Side-chain replacements in an antibody Fv modelled against a Methanocella DUF2769 protein

The target is a DUF2769 domain-containing protein from Methanocella, possibly represented here by a single domain.

Target sequence: MATPQENDENYNACICNGCPSFPGNDKKLYCARGKSDKKIVMEGCICPAGCPVYAQHKLRDMYYCINGKAK

Starting Fv: VH: QVQLQQSGPGLVKPSQTLSLTCGISGDSISSISDYWNWLRQSPSRGLEWLGRTLYFNEWLNDYAVSMKSRITINPDTSRNQFSLQLNSVTPEDTAVYYCARINPKLGRDNLLAFDVWGRGTLVTVSS VL: QSVLTQPPSASGTPGQRVTISCSGSSSIIRQFNINWYQQVPGKPPKLLIYYSKKRTSGVSDRFSGSKSGTSASLAISGLQSEDEADYYCEAFDPKEYSYVFGGGTKLTVL

Predicted starting complex, target first:
């Protein structure tokens, strides 16, 4: 299990902007870039179910947008 | 319109390997956003997810914990299909087997659900 | 036992409103989106509702979904005979790293 790199392939594949918890007009790829600077309302986490970056890096946690980048 | 066509034998003897194939039309198996899944359904256990394959830089396979020791899912890009192999079957593996797609980029809200299903294949494990 | 629990059966008469529940731990229901599927006998499941409350294209507005606390609900208004089917809820469980389904609810239209 590895921290995803901050690169264009991961950014473009990231689905955070379609997540019910996405705060709008914000960065994506929180698992590589760290937590959001905005307040997140927990309305569901789609990363485990459908994110290719999550799958490739064998991530196991949730809400990287709140908790910070993957370790 | 995406369609999934299942094929494979409906009768398998105990201890043998169950093998099924799912052909894809109207979509590419290597589409980055698409997840290609196998599931099964039986009266005793209901609907069960078995595993998936997807392409992102490489082929990525994920299996249900209970199935990991016996299951293999293989993509075949040249035939635009993916297969299920379940080793060492017992009568408890008798079920209707389905292939299904998750496409997170269909629509505006990322559809993280099984939106396209094959018709199902009844596989009976019996002597 | 299923992480998601549904009543095994439900019934109603034409024109009525019926609600089918799907219960799980608060961590599962609150943290994950619940999907709902209809299965007519002899056919594969058909996706009705995703993200707990959004209808897929072509699904009647008689179907609606909601989520609260440890429970999600599928409601069917204006019940019709063709609504007679099995209904399943589904979510992803990261502890099991699996898509998990409820046990299903057989809806009978009387």
């Amino acid at each position: 299990m590895a921290t995803p790199q901050e690169n264009d392939e991961n950014y473009n594949a990231c689905i955070c902007n379609g997540c019910p918890s996405f705060p709008g007009n914000d960065k994506k790829l929180y698992c590589a870039r760290g937590k959001s600077d905005k307040k997140i309302v927990m309305e569901g986490c789609i990363c485990p179910a459908g994110c290719p970056v999550y799958a490739q890096h064998k991530l196991r946690d949730m809400y990287y947008c709140i908790n910070g980048k993957a370790k | 319109q995406v369609q999934l066509q299942q094929s494979g034998p409906g009768l398998v003897k105990p201890s043998q390997t169950l093998s099924l194939t799912c052909g894809i039309s109207g979509d590419s198996i290597s589409s980055i956003s698409d997840y290609w899944n196998w599931l099964r359904q039986s009266p005793s256990r209901g609907l069960e997810w078995l595993g998936r394959t997807l392409y992102f830089n490489e082929w990525l396979n994920d299996y249900a914990v209970s199935m990991k020791s016996r299951i293999t899912i293989n993509p075949d890009t040249s035939r635009n299909q993916f297969s299920l192999q379940l080793n060492s079957v017992t009568p408890e593996d008798t079920a209707v087997y389905y292939c299904a797609r998750i496409n997170p980029k269909l629509g505006r809200d990322n559809l993280l659900a099984f939106d396209v299903w094959g018709r199902g294949t009844l596989v009976t494990v019996s002597s | 036992q299923s992480v998601l629990t549904q009543p095994p059966s439900a019934s109603g008469t034409p024109g009525q409103r019926v609600t089918i529940s799907c219960s799980g731990s608060s961590s599962i229901i609150r943290q994950f989106n619940i999907n709902w599927y209809q299965q007519v006998p002899g056919k594969p499941p058909k996706l009705l509702i995703y993200y707990s409350k959004k209808r897929t294209s072509g699904v009647s507005d008689r179907f609606s979904g909601s989520k609260s606390g440890t429970s999600a609900s599928l409601a069917i208004s204006g019940l019709q005979s063709e609504d007679e089917a099995d209904y399943y809820c589904e979510a992803f469980d990261p502890k099991e790293y699996s898509y998990v389904f409820g046990g299903g609810t057989k809806l009978t239209v009387l």

The site combines helical surface, including A13, I15 and much of P48 to Q56, with loops bearing P20, M42 to I46, M62 and Y63. Numbering is sequential along each chain. Binder residues are marked VH or VL, and unmarked residues are the target's. All structures and binding outcomes here are predicted, and none is measured. Each round is compared with the template, the best design up to that point.

In round 1, VH R52M with VL R30S/F92V is expected to lower affinity sharply. In the template, VH R52 hydrogen-bonds to the A49 backbone, VL F92 rests on P48 and A49, and VL R30 grazes Y63. Methionine cannot donate that bond and valine has less reach, but the variant cannot be reliably placed on the target, so the cause is unresolved.

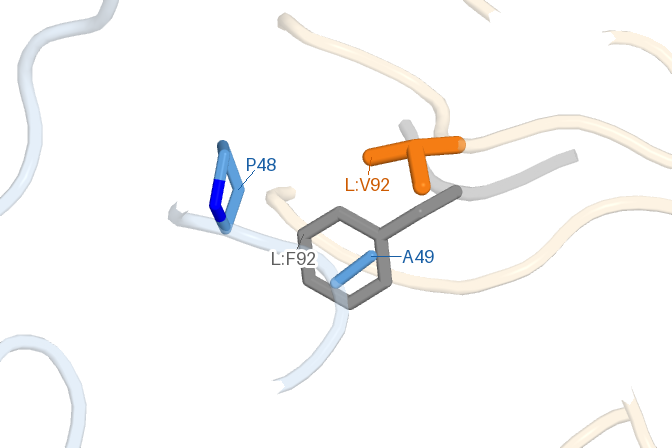
VL F92V beside P48 and A49, with the old side chain gray, the new one orange and target residues blue. These views use one predicted model apiece and draw its polar contacts as dashes; the description keeps to bonds found in a majority of the models.

In round 2, VH L112V is predicted to be affinity-enhancing. This CDR-H3 side chain trades I15 for A49 while keeping I46 and G50, and nearby VH N110 gains contact with G18. The shorter, branched valine probably fits this nonpolar patch more closely. The variant becomes the template.

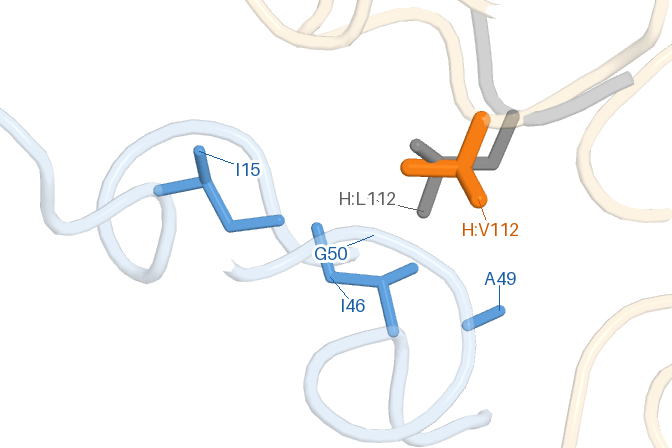
VH L112V with I15, I46, A49 and G50.

In round 3, VH F56V/R108T with VL N33V is computed to bind about as well as the template. The VH F56 ring in CDR-H2 covers E9, A13, P52, V53 and Q56, whereas valine reaches only P52. VH T108 gives up a marginal contact with G18, but VL V33 settles against P20, G44 and I46. Losses and gains may cancel, and the template stands.

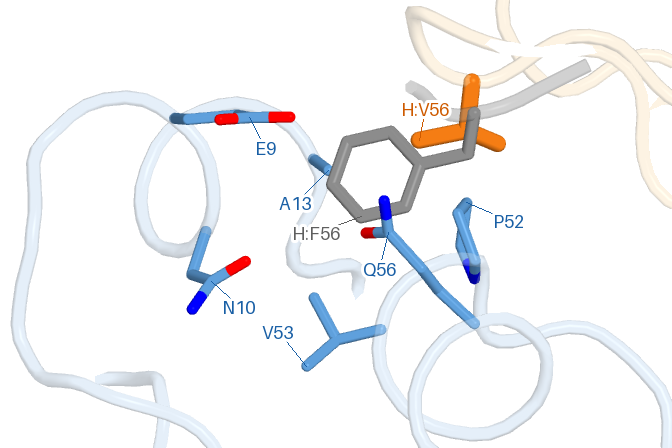
VH F56V with E9, N10, A13, P52, V53 and Q56.

In round 4, VH N57G is expected to leave affinity intact and is not adopted. Glycine forfeits the asparagine's hydrogen bond and packing with Q56, which suggests that these contribute little.

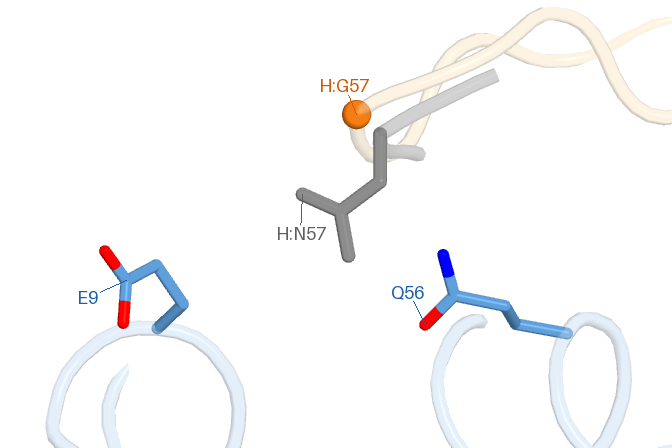
VH N57G near E9 and Q56.

In round 5, VH F56L/N57G/K105N is predicted to be strongly affinity-reducing. VH L56 retains only P52 and Q56, and VH G57 again leaves Q56. VH K105 in CDR-H3 donates hydrogen bonds to the N12 and C14 backbone, despite the nearby positive charge of K28, while asparagine merely brushes I15. Since VH N57G alone is tolerated, the other replacements or their combination probably account for the loss.

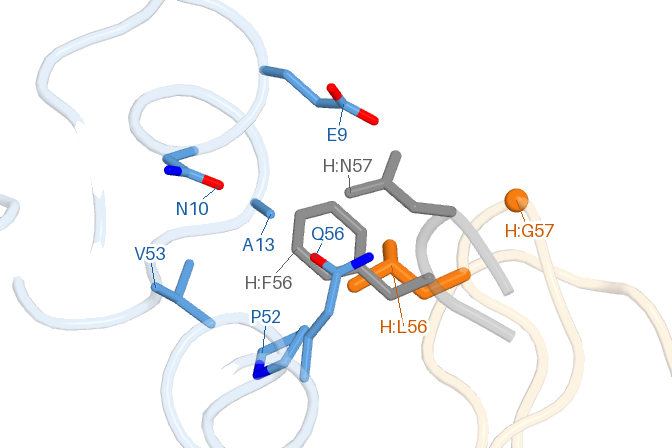
VH F56L/N57G with E9, N10, A13, P52, V53 and Q56.

In round 6, VL F32G gives stronger predicted binding than the template and is carried forward. The CDR-L1 ring lies against M62, whereas glycine only skims that residue and E43 to C45. The contacts do not explain the gain, although a more flexible loop might sit better here.

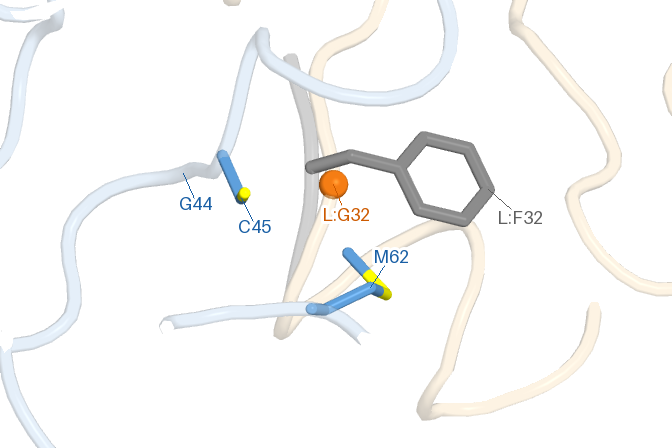
VL F32G beside G44, C45 and M62.

In round 7, VH L106P is expected to preserve affinity. Leucine has no persistent contact, and proline brings this part of CDR-H3 against A13. VL Q31 gains packing with Y63 while VH N110 loses it with I15, an apparently even exchange. The template is unchanged.

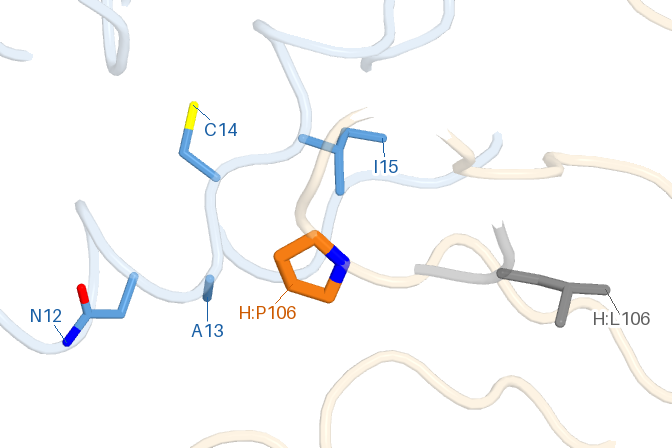
VH L106P near N12, A13, C14 and I15, with the old binder superposed on the new pose.

In round 8, VH N57H/L60N/V112S is a markedly affinity-reducing change in the model. VH H57 contacts E9 and Q56 without the former hydrogen bond, VH N60 loses A55, and VH S112 keeps only A49. The bonds from VH R52 to A49 and VH E58 to Q56 also disappear. Polar side chains probably suit the nonpolar surfaces at A55 and I46 poorly, though no replacement is isolated.

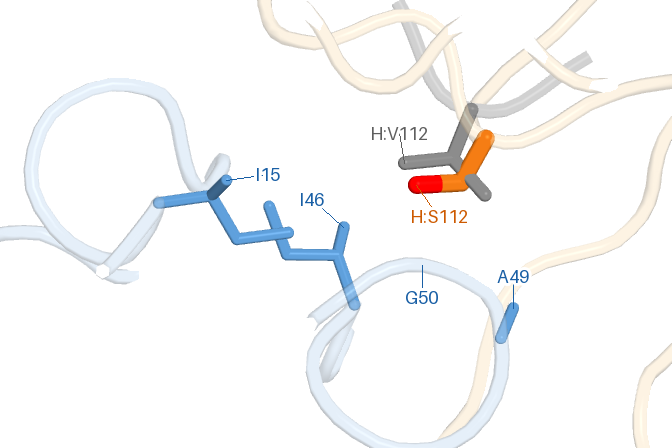
VH V112S with I15, I46, A49 and G50.

In round 9, VL Y97P is computed to be equivalent to the template and is set aside. The CDR-L3 tyrosine leans on Y54 and proline has no lasting partner, so this aromatic contact seems dispensable.

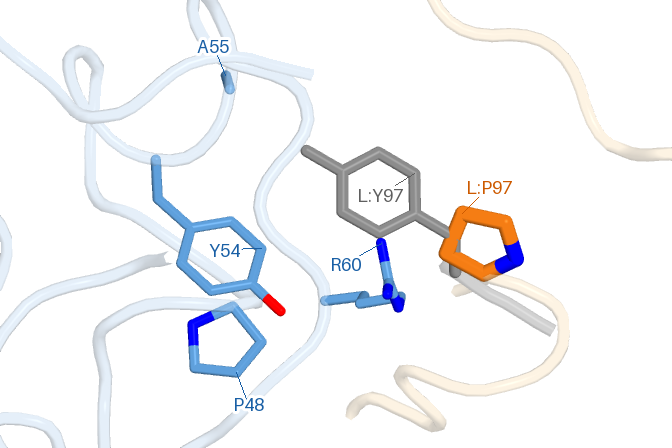
VL Y97P near P48, Y54, A55 and R60.

In round 10, VH L106P with VL Q31L/N33F is expected to raise affinity. VH P106 again meets A13. VL L31 preserves the main-chain hydrogen bonds to C45 and Y63 while shifting its packing from M42 to M62 and Y63. VL F33 replaces a contact with G44 and a hydrogen bond to the C45 backbone with ring packing across C45, I46 and A49. VL K53 also gains a salt bridge to E43. Because proline alone is neutral, the gain plausibly involves better nonpolar coverage by the CDR-L1 pair. All three replacements enter the template.

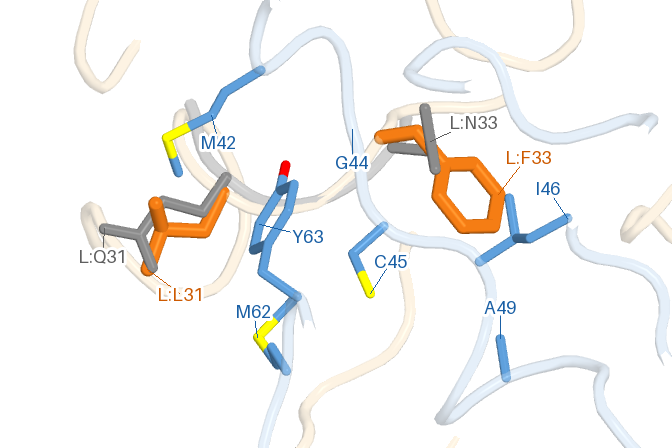
VL Q31L/N33F with M42, G44, C45, I46, A49, M62 and Y63.

In round 11, VH G107N is predicted to be affinity-neutral and is not kept. The glycine's main-chain hydrogen bond to N17 is lost, as is the VH P106 contact with A13. New packing between VH L54 and P52 may compensate.

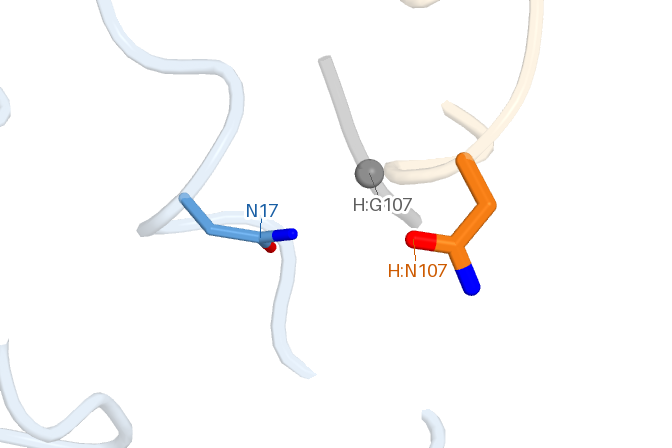
VH G107N near N17.

In round 12, VH N57G, now on the newer template, gives equivalent predicted binding. Its hydrogen bond to Q56 is lost, but the VH F56 backbone supplies another, perhaps making up the difference. The template retains asparagine.

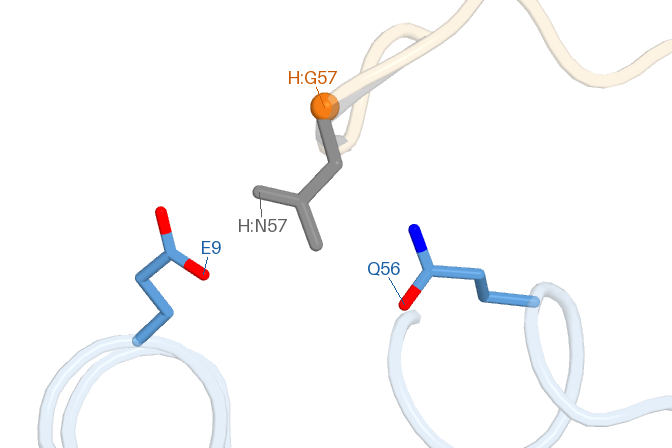
VH N57G with E9 and Q56.

In round 13, VL S98T is expected to leave affinity unchanged. Neither side chain at this CDR-L3 position consistently reaches the target, and a new contact between VL P94 and M62 brings no evident benefit. Serine stays.

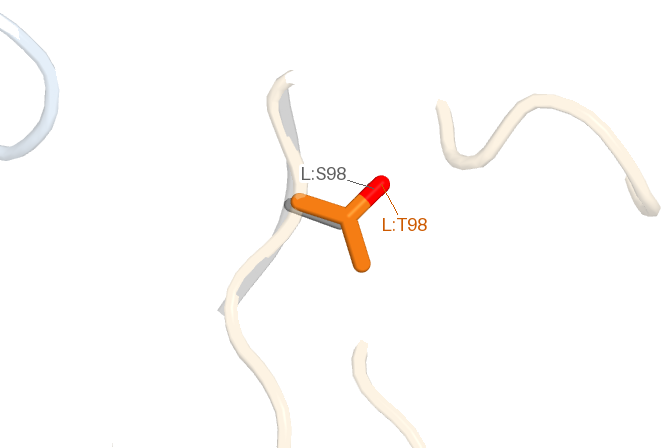
VL S98T, with no target residue close enough to draw.

In round 14, VH Y35F is an affinity-neutral change in the model and is not adopted. Removing the CDR-H1 hydroxyl abolishes hydrogen bonds to the G50 and C51 backbone, but the ring remains on G50 and adds P52. Aromatic packing appears sufficient here.

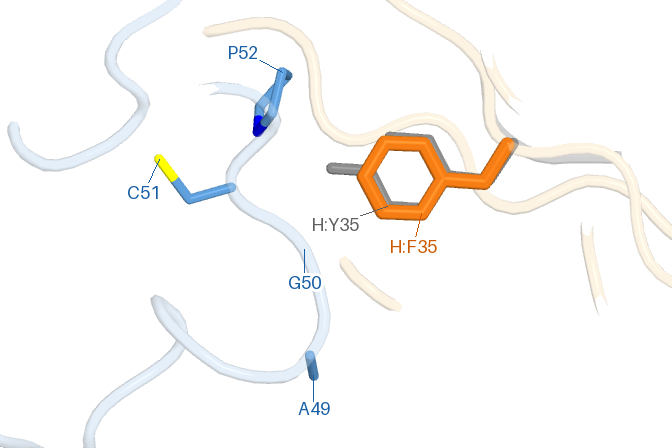
VH Y35F with A49, G50, C51 and P52.

In round 15, VH P106K with VL L31R/F92L is computed to match the template, which is retained. VH K106 leaves A13, and VL L92 still covers P48 and A49. VL R31 keeps the main-chain bonds and contacts M42, M62 and Y63, probably using its long aliphatic stem much as leucine uses its side chain.

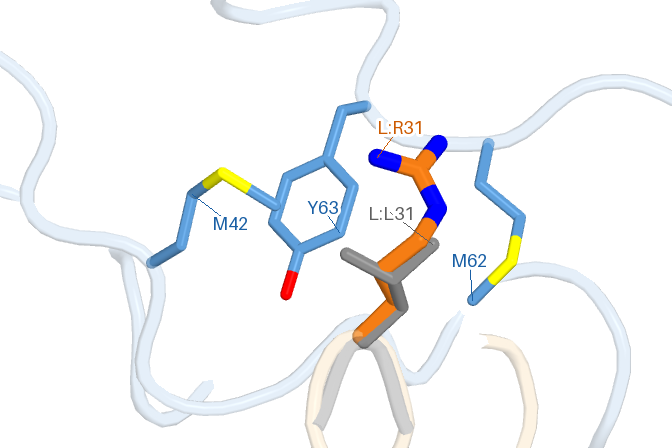
VL L31R with M42, M62 and Y63.

In round 16, VH F56Y/P104E/V112A is expected to lower affinity substantially. VH Y56 keeps the ring contacts and adds hydrogen bonds to E9 and N10. However, VH E104 loses the proline's contact with I15, and VH A112 holds only I46. Backbone bonds from VH R52 to A49 and VH N110 to I15 vanish too. Poorer CDR-H3 packing may outweigh the new polar contacts, but the individual effects cannot be separated.

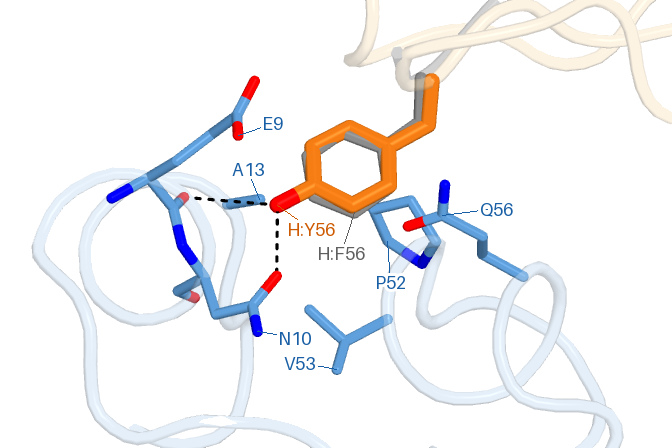
VH F56Y with E9, N10, A13, P52, V53 and Q56.

In round 17, VH R52E with VL Y51F/Y97L is predicted to be affinity-reducing. VL F51 in CDR-L2 keeps P20 and I46, and VL L97 loses Y54, a contact dispensable in round 9. Suspicion therefore falls on VH E52, whose carboxylate cannot replace arginine as a donor to the A49 carbonyl.

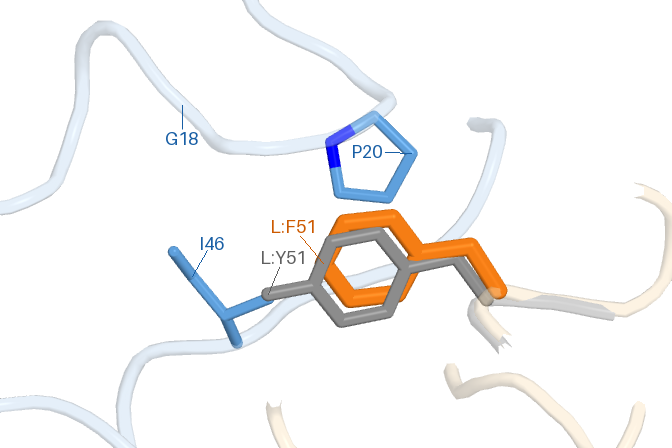
VL Y51F with G18, P20 and I46.

The best design overall is that of round 10, carrying VH L106P/L112V and VL Q31L/F32G/N33F. It is predicted to bind far better than the starting Fv, through a confidently modelled interface.

Final Fv: VH: QVQLQQSGPGLVKPSQTLSLTCGISGDSISSISDYWNWLRQSPSRGLEWLGRTLYFNEWLNDYAVSMKSRITINPDTSRNQFSLQLNSVTPEDTAVYYCARINPKPGRDNLVAFDVWGRGTLVTVSS VL: QSVLTQPPSASGTPGQRVTISCSGSSSIIRLGFINWYQQVPGKPPKLLIYYSKKRTSGVSDRFSGSKSGTSASLAISGLQSEDEADYYCEAFDPKEYSYVFGGGTKLTVL

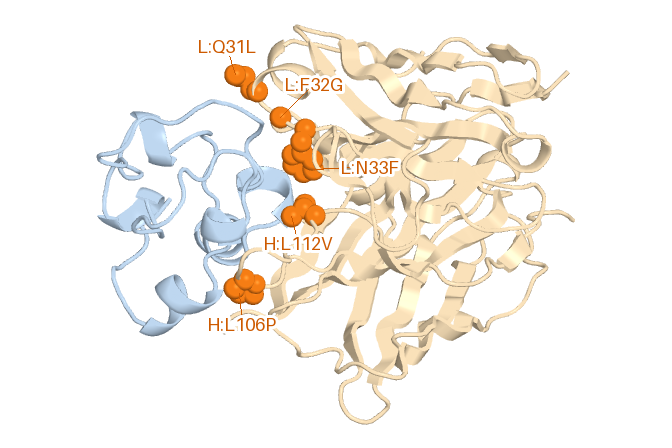
The final complex, with the target pale blue, the binder pale orange and side chains that differ from the start as orange spheres.

The predictions favor close nonpolar coverage of I46 to G50, with valine at VH 112, phenylalanine at VL 33, and phenylalanine or leucine at VL 92. In CDR-L1 they favor glycine at VL 32 and main-chain bonding from VL 31 to C45 and Y63, with a side chain able to lie across M62 and Y63. Either tyrosine or phenylalanine serves at VH 35. VH R52 appears worth keeping as a donor to the A49 backbone, whereas the contacts of VH N57 and VL Y97 appear optional.

The changes to avoid are known only from combinations. They include replacing VH R52, shrinking VH 112 to serine or alanine, placing polar or charged groups at VH 60 or VH 104, and shortening VH K105. Overall, the models favor a snug nonpolar fit supported by bonds to the target's backbone, and extra hydrogen bonds around the edge do not appear to make up for losing it.